Substitutions in a minibinder against a SelB winged-helix domain

The surface covered by the binder was a largely nonpolar patch formed by two helices, the loop between them and a short strand, with glutamates at its edges. It belongs to an elongation factor SelB fourth winged-helix domain-containing protein from a Gemmatimonadota bacterium.

Target sequence: MPTVAELEREFPGAPVRALLSHLAREGAAESIDGERYAAQGALAEFRSALETALAELGSATPAELRDRFGLTRKYLIPLLEWADRRGVTRRRGDARVLVRLTAGKGGS

Starting binder, 71 residues: SSASSLDLLLFALRLLRMRRAGGEGEAAAVWRRMSPDEQRRVRRFFRDAADAYPDDPETREWFEEFLELAR

Here is the predicted structure of the unmutated complex.
Amino acid sequence: MPTVAELEREFPGAPVRALLSHLAREGAAESIDGERYAAQGALAEFRSALETALAELGSATPAELRDRFGLTRKYLIPLLEWADRRGVTRRRGDARVLVRLTAGKGGS
Amino acid sequence: SSASSLDLLLFALRLLRMRRAGGEGEAAAVWRRMSPDEQRRVRRFFRDAADAYPDDPETREWFEEFLELAR
């Protein structure tokens, strides 16, 4: 899950922003915080796993999710913030919970 | 399971860096060991990307340089 700065340092002179922007326009990758990019498939897998975990647990702290997913905080926190911005999760104190879609549940 | 387009792009960047550092033979050998499907996906990506930047010749030339390696 590279940042633009990391790729520019690793590949001097490469048009990293153009490459990543092209991937994002084709739906193959997504900027999760304006600096980090993740593959669309990896984000889809993360989202599905997060939804499953929170459905089972009700709520979970970043530490509990880190242990469950085997991710470092360096990568987990940006992914959780991405999930919040996408309306998948929200914060409740120190934990996160699923956001329930009001239009699709209960006939309302 | 299969490598993502992002993973393949990063791999392609590493091949170009290797070529530019004087390791053209090594870079070509690594490219030849990629599966035919992976080679087609990478070539298509770089061709499409080159076509997406008609008004940025430096960026387009960089993409075309990879297509030369990946012949």

All structures and outcomes here were computed by comparing predicted complexes, and none was measured. The binder's helix 1 lay across target Leu7, Glu10, Phe11, Leu19 and Leu23 and reached the strand. Helix 3 ran beside target His22 and Glu26, and helix 4 covered target Pro15. Substitutions always refer to the binder.

Leu6Met + Arg14Tyr was predicted to impair binding relative to the starting design. In helix 1, Met6 kept the leucine's contacts with target Leu23, Ala38 and Ala39 and added Leu20 and Tyr37. Tyr14, however, gave up the arginine's salt bridge to target Glu10 and only grazed Phe11. Those losses may have outweighed the methionine's wider reach.

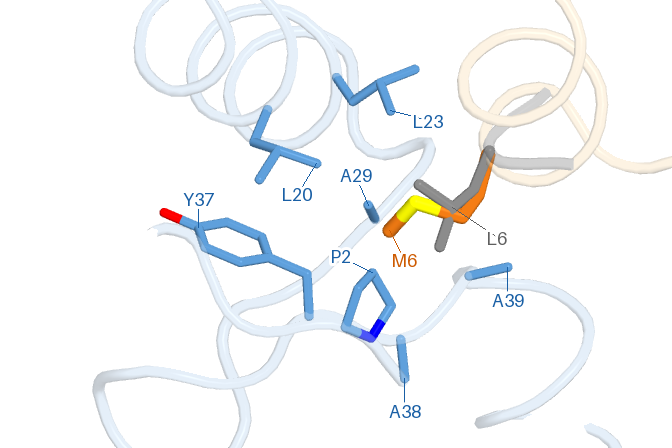
Leu6Met near target Leu20, Leu23 and Tyr37, with the old side chain gray, the new one orange and target residues blue. Throughout, dashed lines are the polar contacts of just the one model drawn; the text follows the consensus of the predictions, so the two can differ.

Leu13Trp + Tyr53Lys + Trp62Leu was predicted to be very harmful, and the binder could not be placed reliably. Leu13 had rested on target Phe11 and Leu19, and Trp62 on Ala14, Pro15 and Leu19. Tyr53, in a loop, had hydrogen-bonded to the backbone of target Ala18. Crowding at position 13 and the loss of aromatic packing elsewhere were both plausible causes.

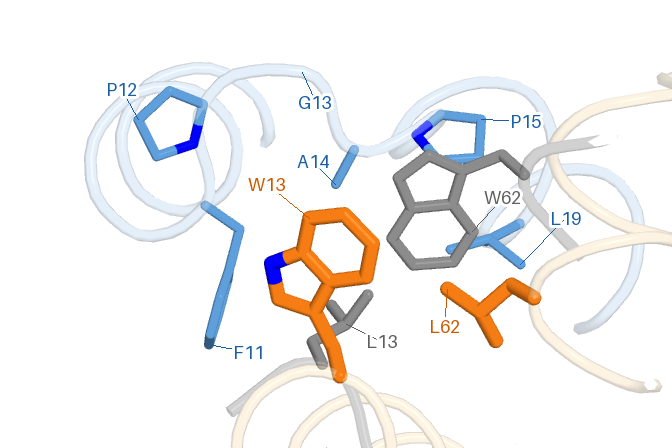
Leu13Trp and Trp62Leu with target Phe11, Ala14, Pro15 and Leu19.

For Ser4Thr + Asp48Leu, the prediction was impaired binding, with an uncertain binding position. Ser4, in a loop, had only brushed target Ala39, while Asp48 in helix 3 had sat near the like-charged Glu26. Removing that charge might have been expected to help, so the old contacts did not explain the result.

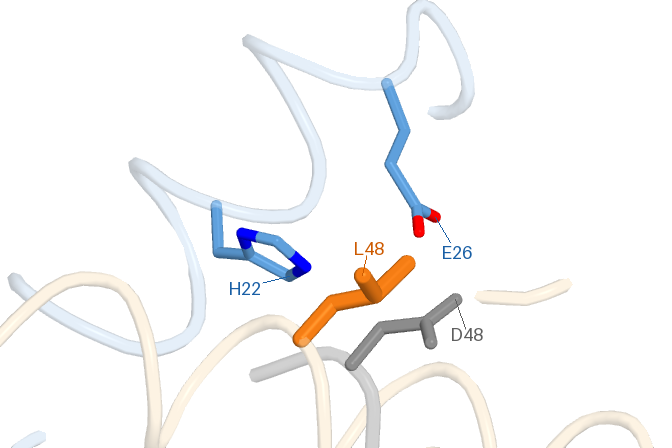
Asp48Leu beside target His22 and Glu26.

Leu9Pro + Arg14His + Phe63Trp was predicted to impair binding severely, and no dependable complex emerged. Binder Leu9 had lain against target Leu19 and Leu23, and Phe63 against Pro15 and Leu19. Proline lacks the backbone hydrogen a helix needs and may have distorted helix 1. Histidine, shorter and mostly neutral, was also a poor stand-in for the arginine paired with target Glu10.

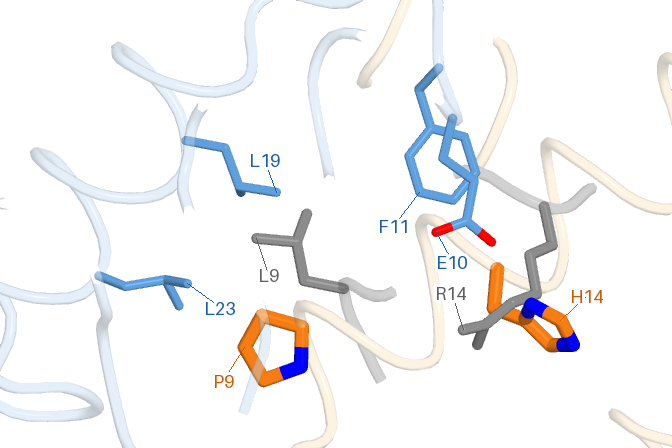
Leu9Pro and Arg14His with target Glu10, Phe11, Leu19 and Leu23.

Arg17Met + Asp48His was predicted to be harmless, leaving the outcome about the same. Met17 in helix 1 still touched target Phe11 but lost the arginine's salt bridge and backbone hydrogen bond to Glu10. His48 removed the like charge near target Glu26 and made only glancing contact with His22. A loss and a gain may have cancelled, and the starting design stayed.

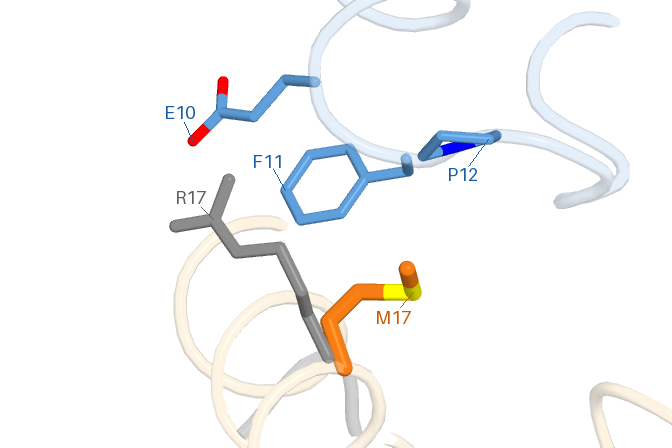
Arg17Met with target Glu10, Phe11 and Pro12.

Leu10Met + Arg17Leu + Tyr53Trp was predicted to be harmful, and the model did not settle on a placement. Binder Leu10 had packed against target Leu7. Leucine at 17 could not reproduce the arginine's bonds to target Glu10, and tryptophan at 53 lacked the tyrosine hydroxyl, the likely partner for the Ala18 backbone. Their separate effects remained unknown.

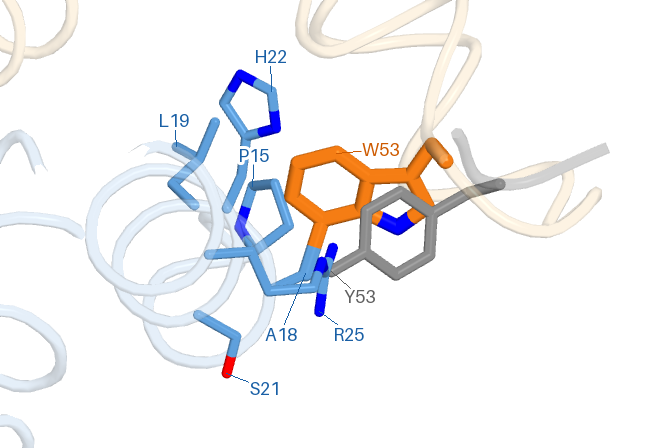
Tyr53Trp near target Ala18, Ser21 and His22.

With Leu13Tyr + Asp48Asn, binding was predicted to be greatly impaired, and the arrangement of the complex was doubtful. Asparagine removed the charge near target Glu26 with little change in size. Suspicion therefore fell on position 13, where a larger ring with a polar tip had to fit the leucine's place against target Phe11 and Leu19.

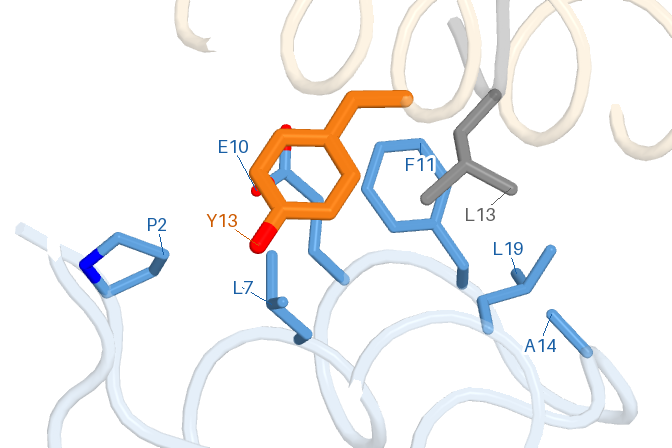
Leu13Tyr laid onto the earlier design's pose, near target Leu7, Phe11 and Leu19.

Leu6Gln + Phe45Leu + Ala49Met was predicted to be very harmful, leaving no trustworthy model of the interface. Glutamine put a polar group where Leu6 had met target Leu23 and the strand. In helix 3, the ring of Phe45 had covered target Leu19, His22 and Leu23, and the small Ala49 had fitted against His22. Shrinking one and enlarging the other may have spoiled that fit.

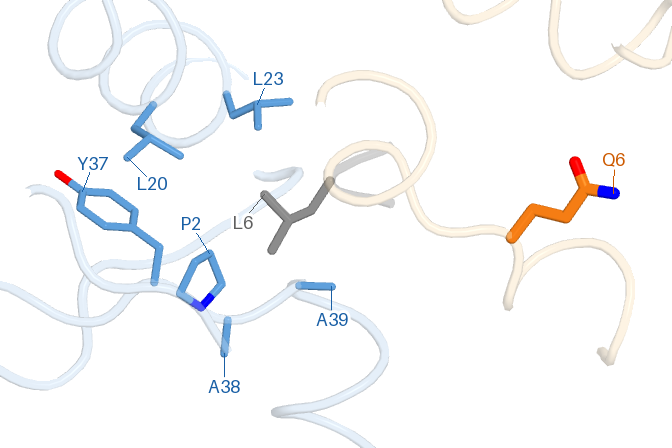
Leu6Gln laid onto the earlier design's pose, near target Leu23, Ala38 and Ala39.

Trp62Tyr was predicted to improve binding and gave the best design so far. In helix 4, tyrosine kept the tryptophan's packing on target Ala14 and Pro15 but no longer reached Leu19. Because this substitution came alone, the gain belonged to it, although the contacts did not show why. The smaller ring may have sat more easily against the target loop.

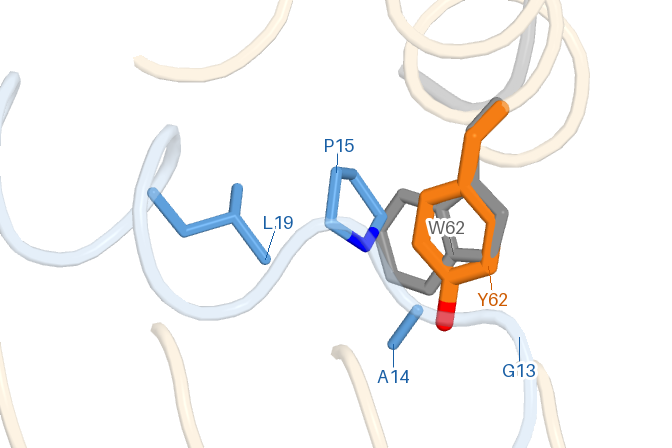
Trp62Tyr with target Ala14, Pro15 and Leu19.

Added to that design, Val42Thr + Asp48Ser was predicted to be helpful and was carried forward. Position 42 in helix 3 had no lasting target contact before or after. Ser48 replaced the like-charge encounter with hydrogen bonds to target His22 and Glu26, and the backbone of binder Ala49 gained one to His22. A short hydroxyl seemed well suited to this polar edge, though it was not tested apart from Thr42.

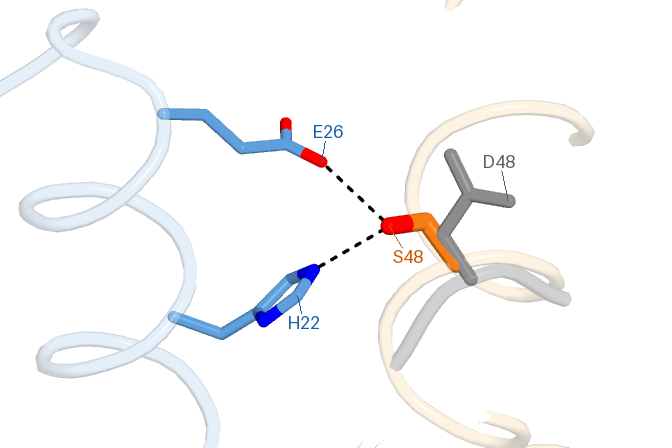
Asp48Ser beside target His22 and Glu26.

Phe45Lys was predicted to impair binding greatly compared with the best design so far. Lysine formed a salt bridge to target Glu26 but abandoned the ring's packing on Leu19, His22 and Leu23, and neighboring binder Phe46 lost Leu19 as well. An ion pair at the edge apparently could not replace that nonpolar coverage.

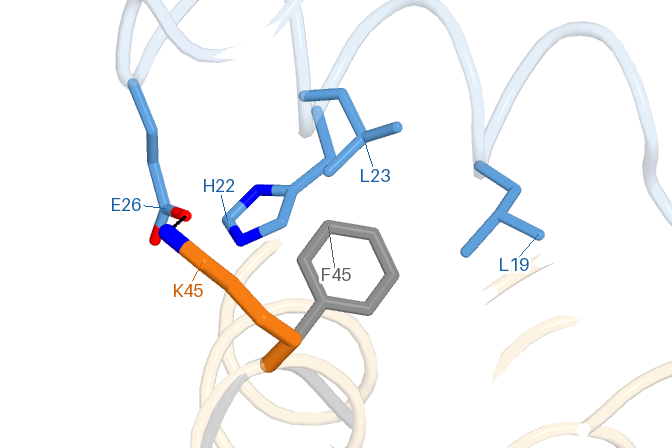
Phe45Lys with target Leu19, His22, Leu23 and Glu26.

The prediction for Leu13Ile + Arg17Met was that it would be very harmful. Leu13 by then touched only target Phe11, and isoleucine added Leu19. Met17 again kept Phe11 and lost the bonds to Glu10. Since Arg17Met had appeared in a neutral variant, either His48 had masked its cost, or isoleucine, branched close to the backbone, fitted poorly despite its extra contact.

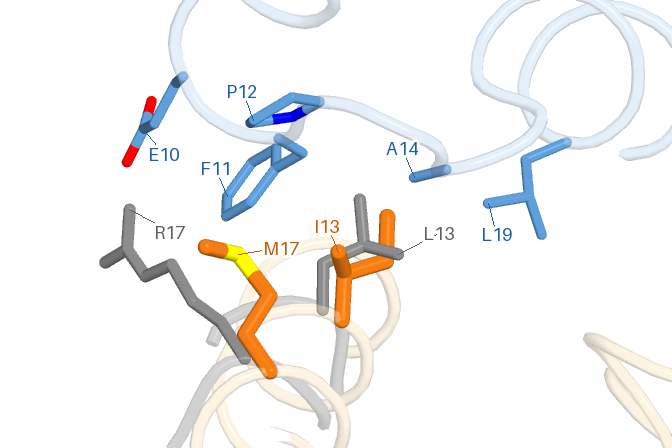
Leu13Ile and Arg17Met with target Glu10, Phe11 and Leu19.

Ala3Pro + Thr59Val + Arg71Ala was predicted to improve binding and became the best design so far. Positions 3 and 71, in the terminal loops, made no consistent target contact. Val59 in helix 4 rested on target Pro15 as threonine had, with a methyl replacing the hydroxyl, which may suit the nonpolar ring. The backbone of binder Ser48 gained a hydrogen bond to target His22, while Phe63 lost Pro15 and Leu19. No single substitution could be credited.

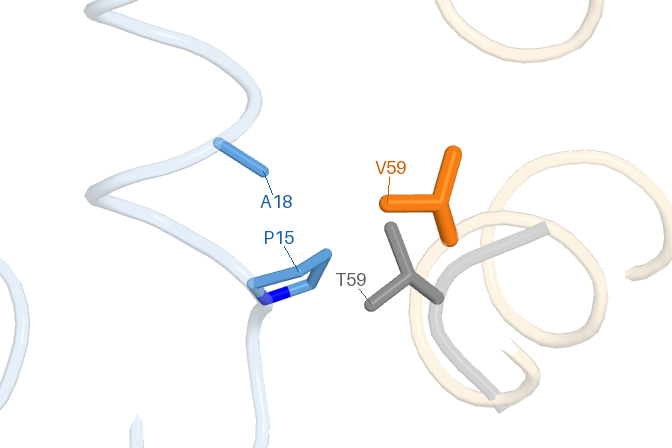
Thr59Val near target Pro15 and Ala18.

Against that design, Leu13Ala + Arg20Leu + Ser48Ala was predicted to be severely harmful, and the binder's location became uncertain. Arg20 in helix 1 had only skimmed target Pro12 and Gly13. The likelier costs were at Ala13, probably too short to cover target Phe11, and Ala48, which had no hydroxyl to offer His22 and Glu26.

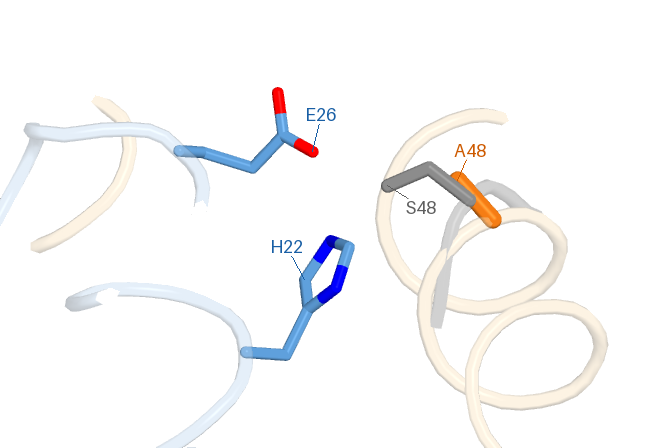
Ser48Ala beside target His22 and Glu26.

Leu9Phe + Ser48Val + Ala52Gly was predicted to impair binding sharply. Phe9 added target Leu23 to the leucine's Leu19 contact, and binder Phe63 regained Leu19, but binder Leu6 lost Leu23 and Phe45 lost Leu19. Val48 touched target His22 without the serine's hydrogen bonds, Gly52 gave up the alanine's contact with it, and the Ala49 backbone bond disappeared. The larger ring may have displaced its neighbors while helix 3 loosened.

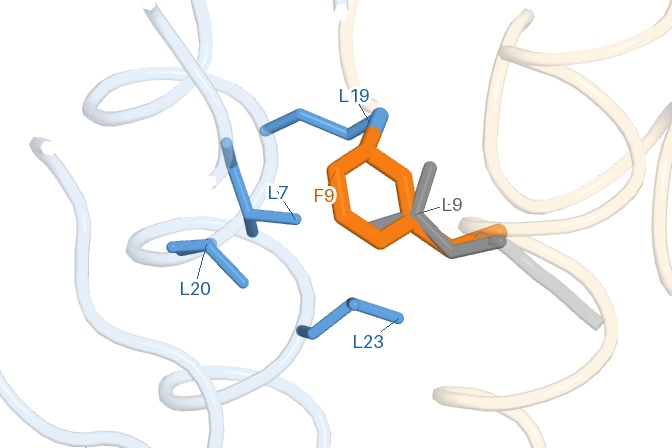
Leu9Phe with target Leu7, Leu19, Leu20 and Leu23.

Leu6Phe + Leu10His + Phe45Glu was predicted to be very harmful. Phe6 kept target Leu23 but exchanged Ala38 and Ala39 for Pro2, Leu7 and Leu20. His10 left target Leu7 for Phe11 and a hydrogen bond to Glu10. Glu45 lost the ring's packing and brought a negative charge near target Glu26. Binder Leu9 and Leu13 shifted contacts, and Ser48 lost its backbone bond to His22. Given the result for Phe45Lys, position 45 was a likely contributor.

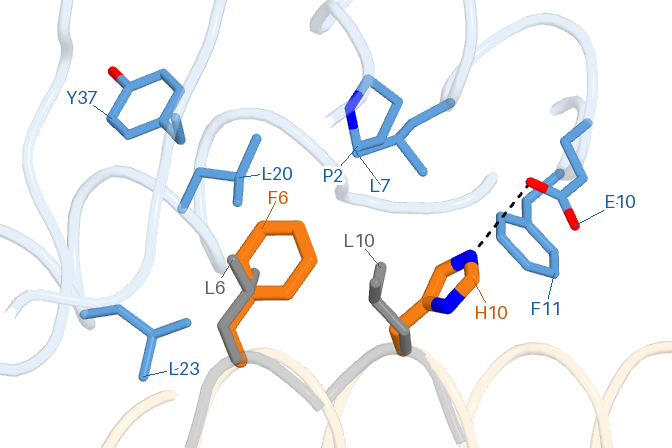
Leu6Phe and Leu10His with target Pro2, Leu7, Glu10, Phe11 and Leu23.

The best design overall carried Ala3Pro + Val42Thr + Asp48Ser + Thr59Val + Trp62Tyr + Arg71Ala. It was predicted to bind far better than the starting design, with a confidently modelled interface.

Final binder: SSPSSLDLLLFALRLLRMRRAGGEGEAAAVWRRMSPDEQRRTRRFFRSAADAYPDDPEVREYFEEFLELAA

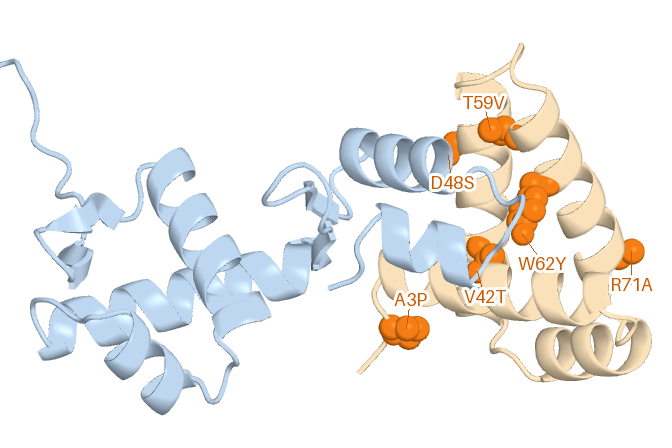
The whole final complex, with the target pale blue, the binder pale orange and side chains that differ from the start as orange spheres.

The predictions favored nonpolar coverage of the target's central patch: binder leucines at 6, 9, 10 and 13 over target Leu7, Phe11, Leu19, Leu23 and the strand, with Phe45 and Phe46 meeting Leu19 from helix 3. Every variant altering those leucines fared worse, though each carried other changes. Near the target loop, tyrosine was preferred to tryptophan at 62, Val59 covered Pro15, and Tyr53 bonded to the Ala18 backbone.

At the edges, the favored design had Arg17 paired with target Glu10, Arg14 lying on Phe11 without its original salt bridge, and serine at 48 bonding to His22 and Glu26, with small alanines at 49 and 52 against His22. The predictions argued most directly against trading the ring at 45 for a charge, and more tentatively against proline in helix 1, resizing residue 13 and placing acidic side chains near target Glu26.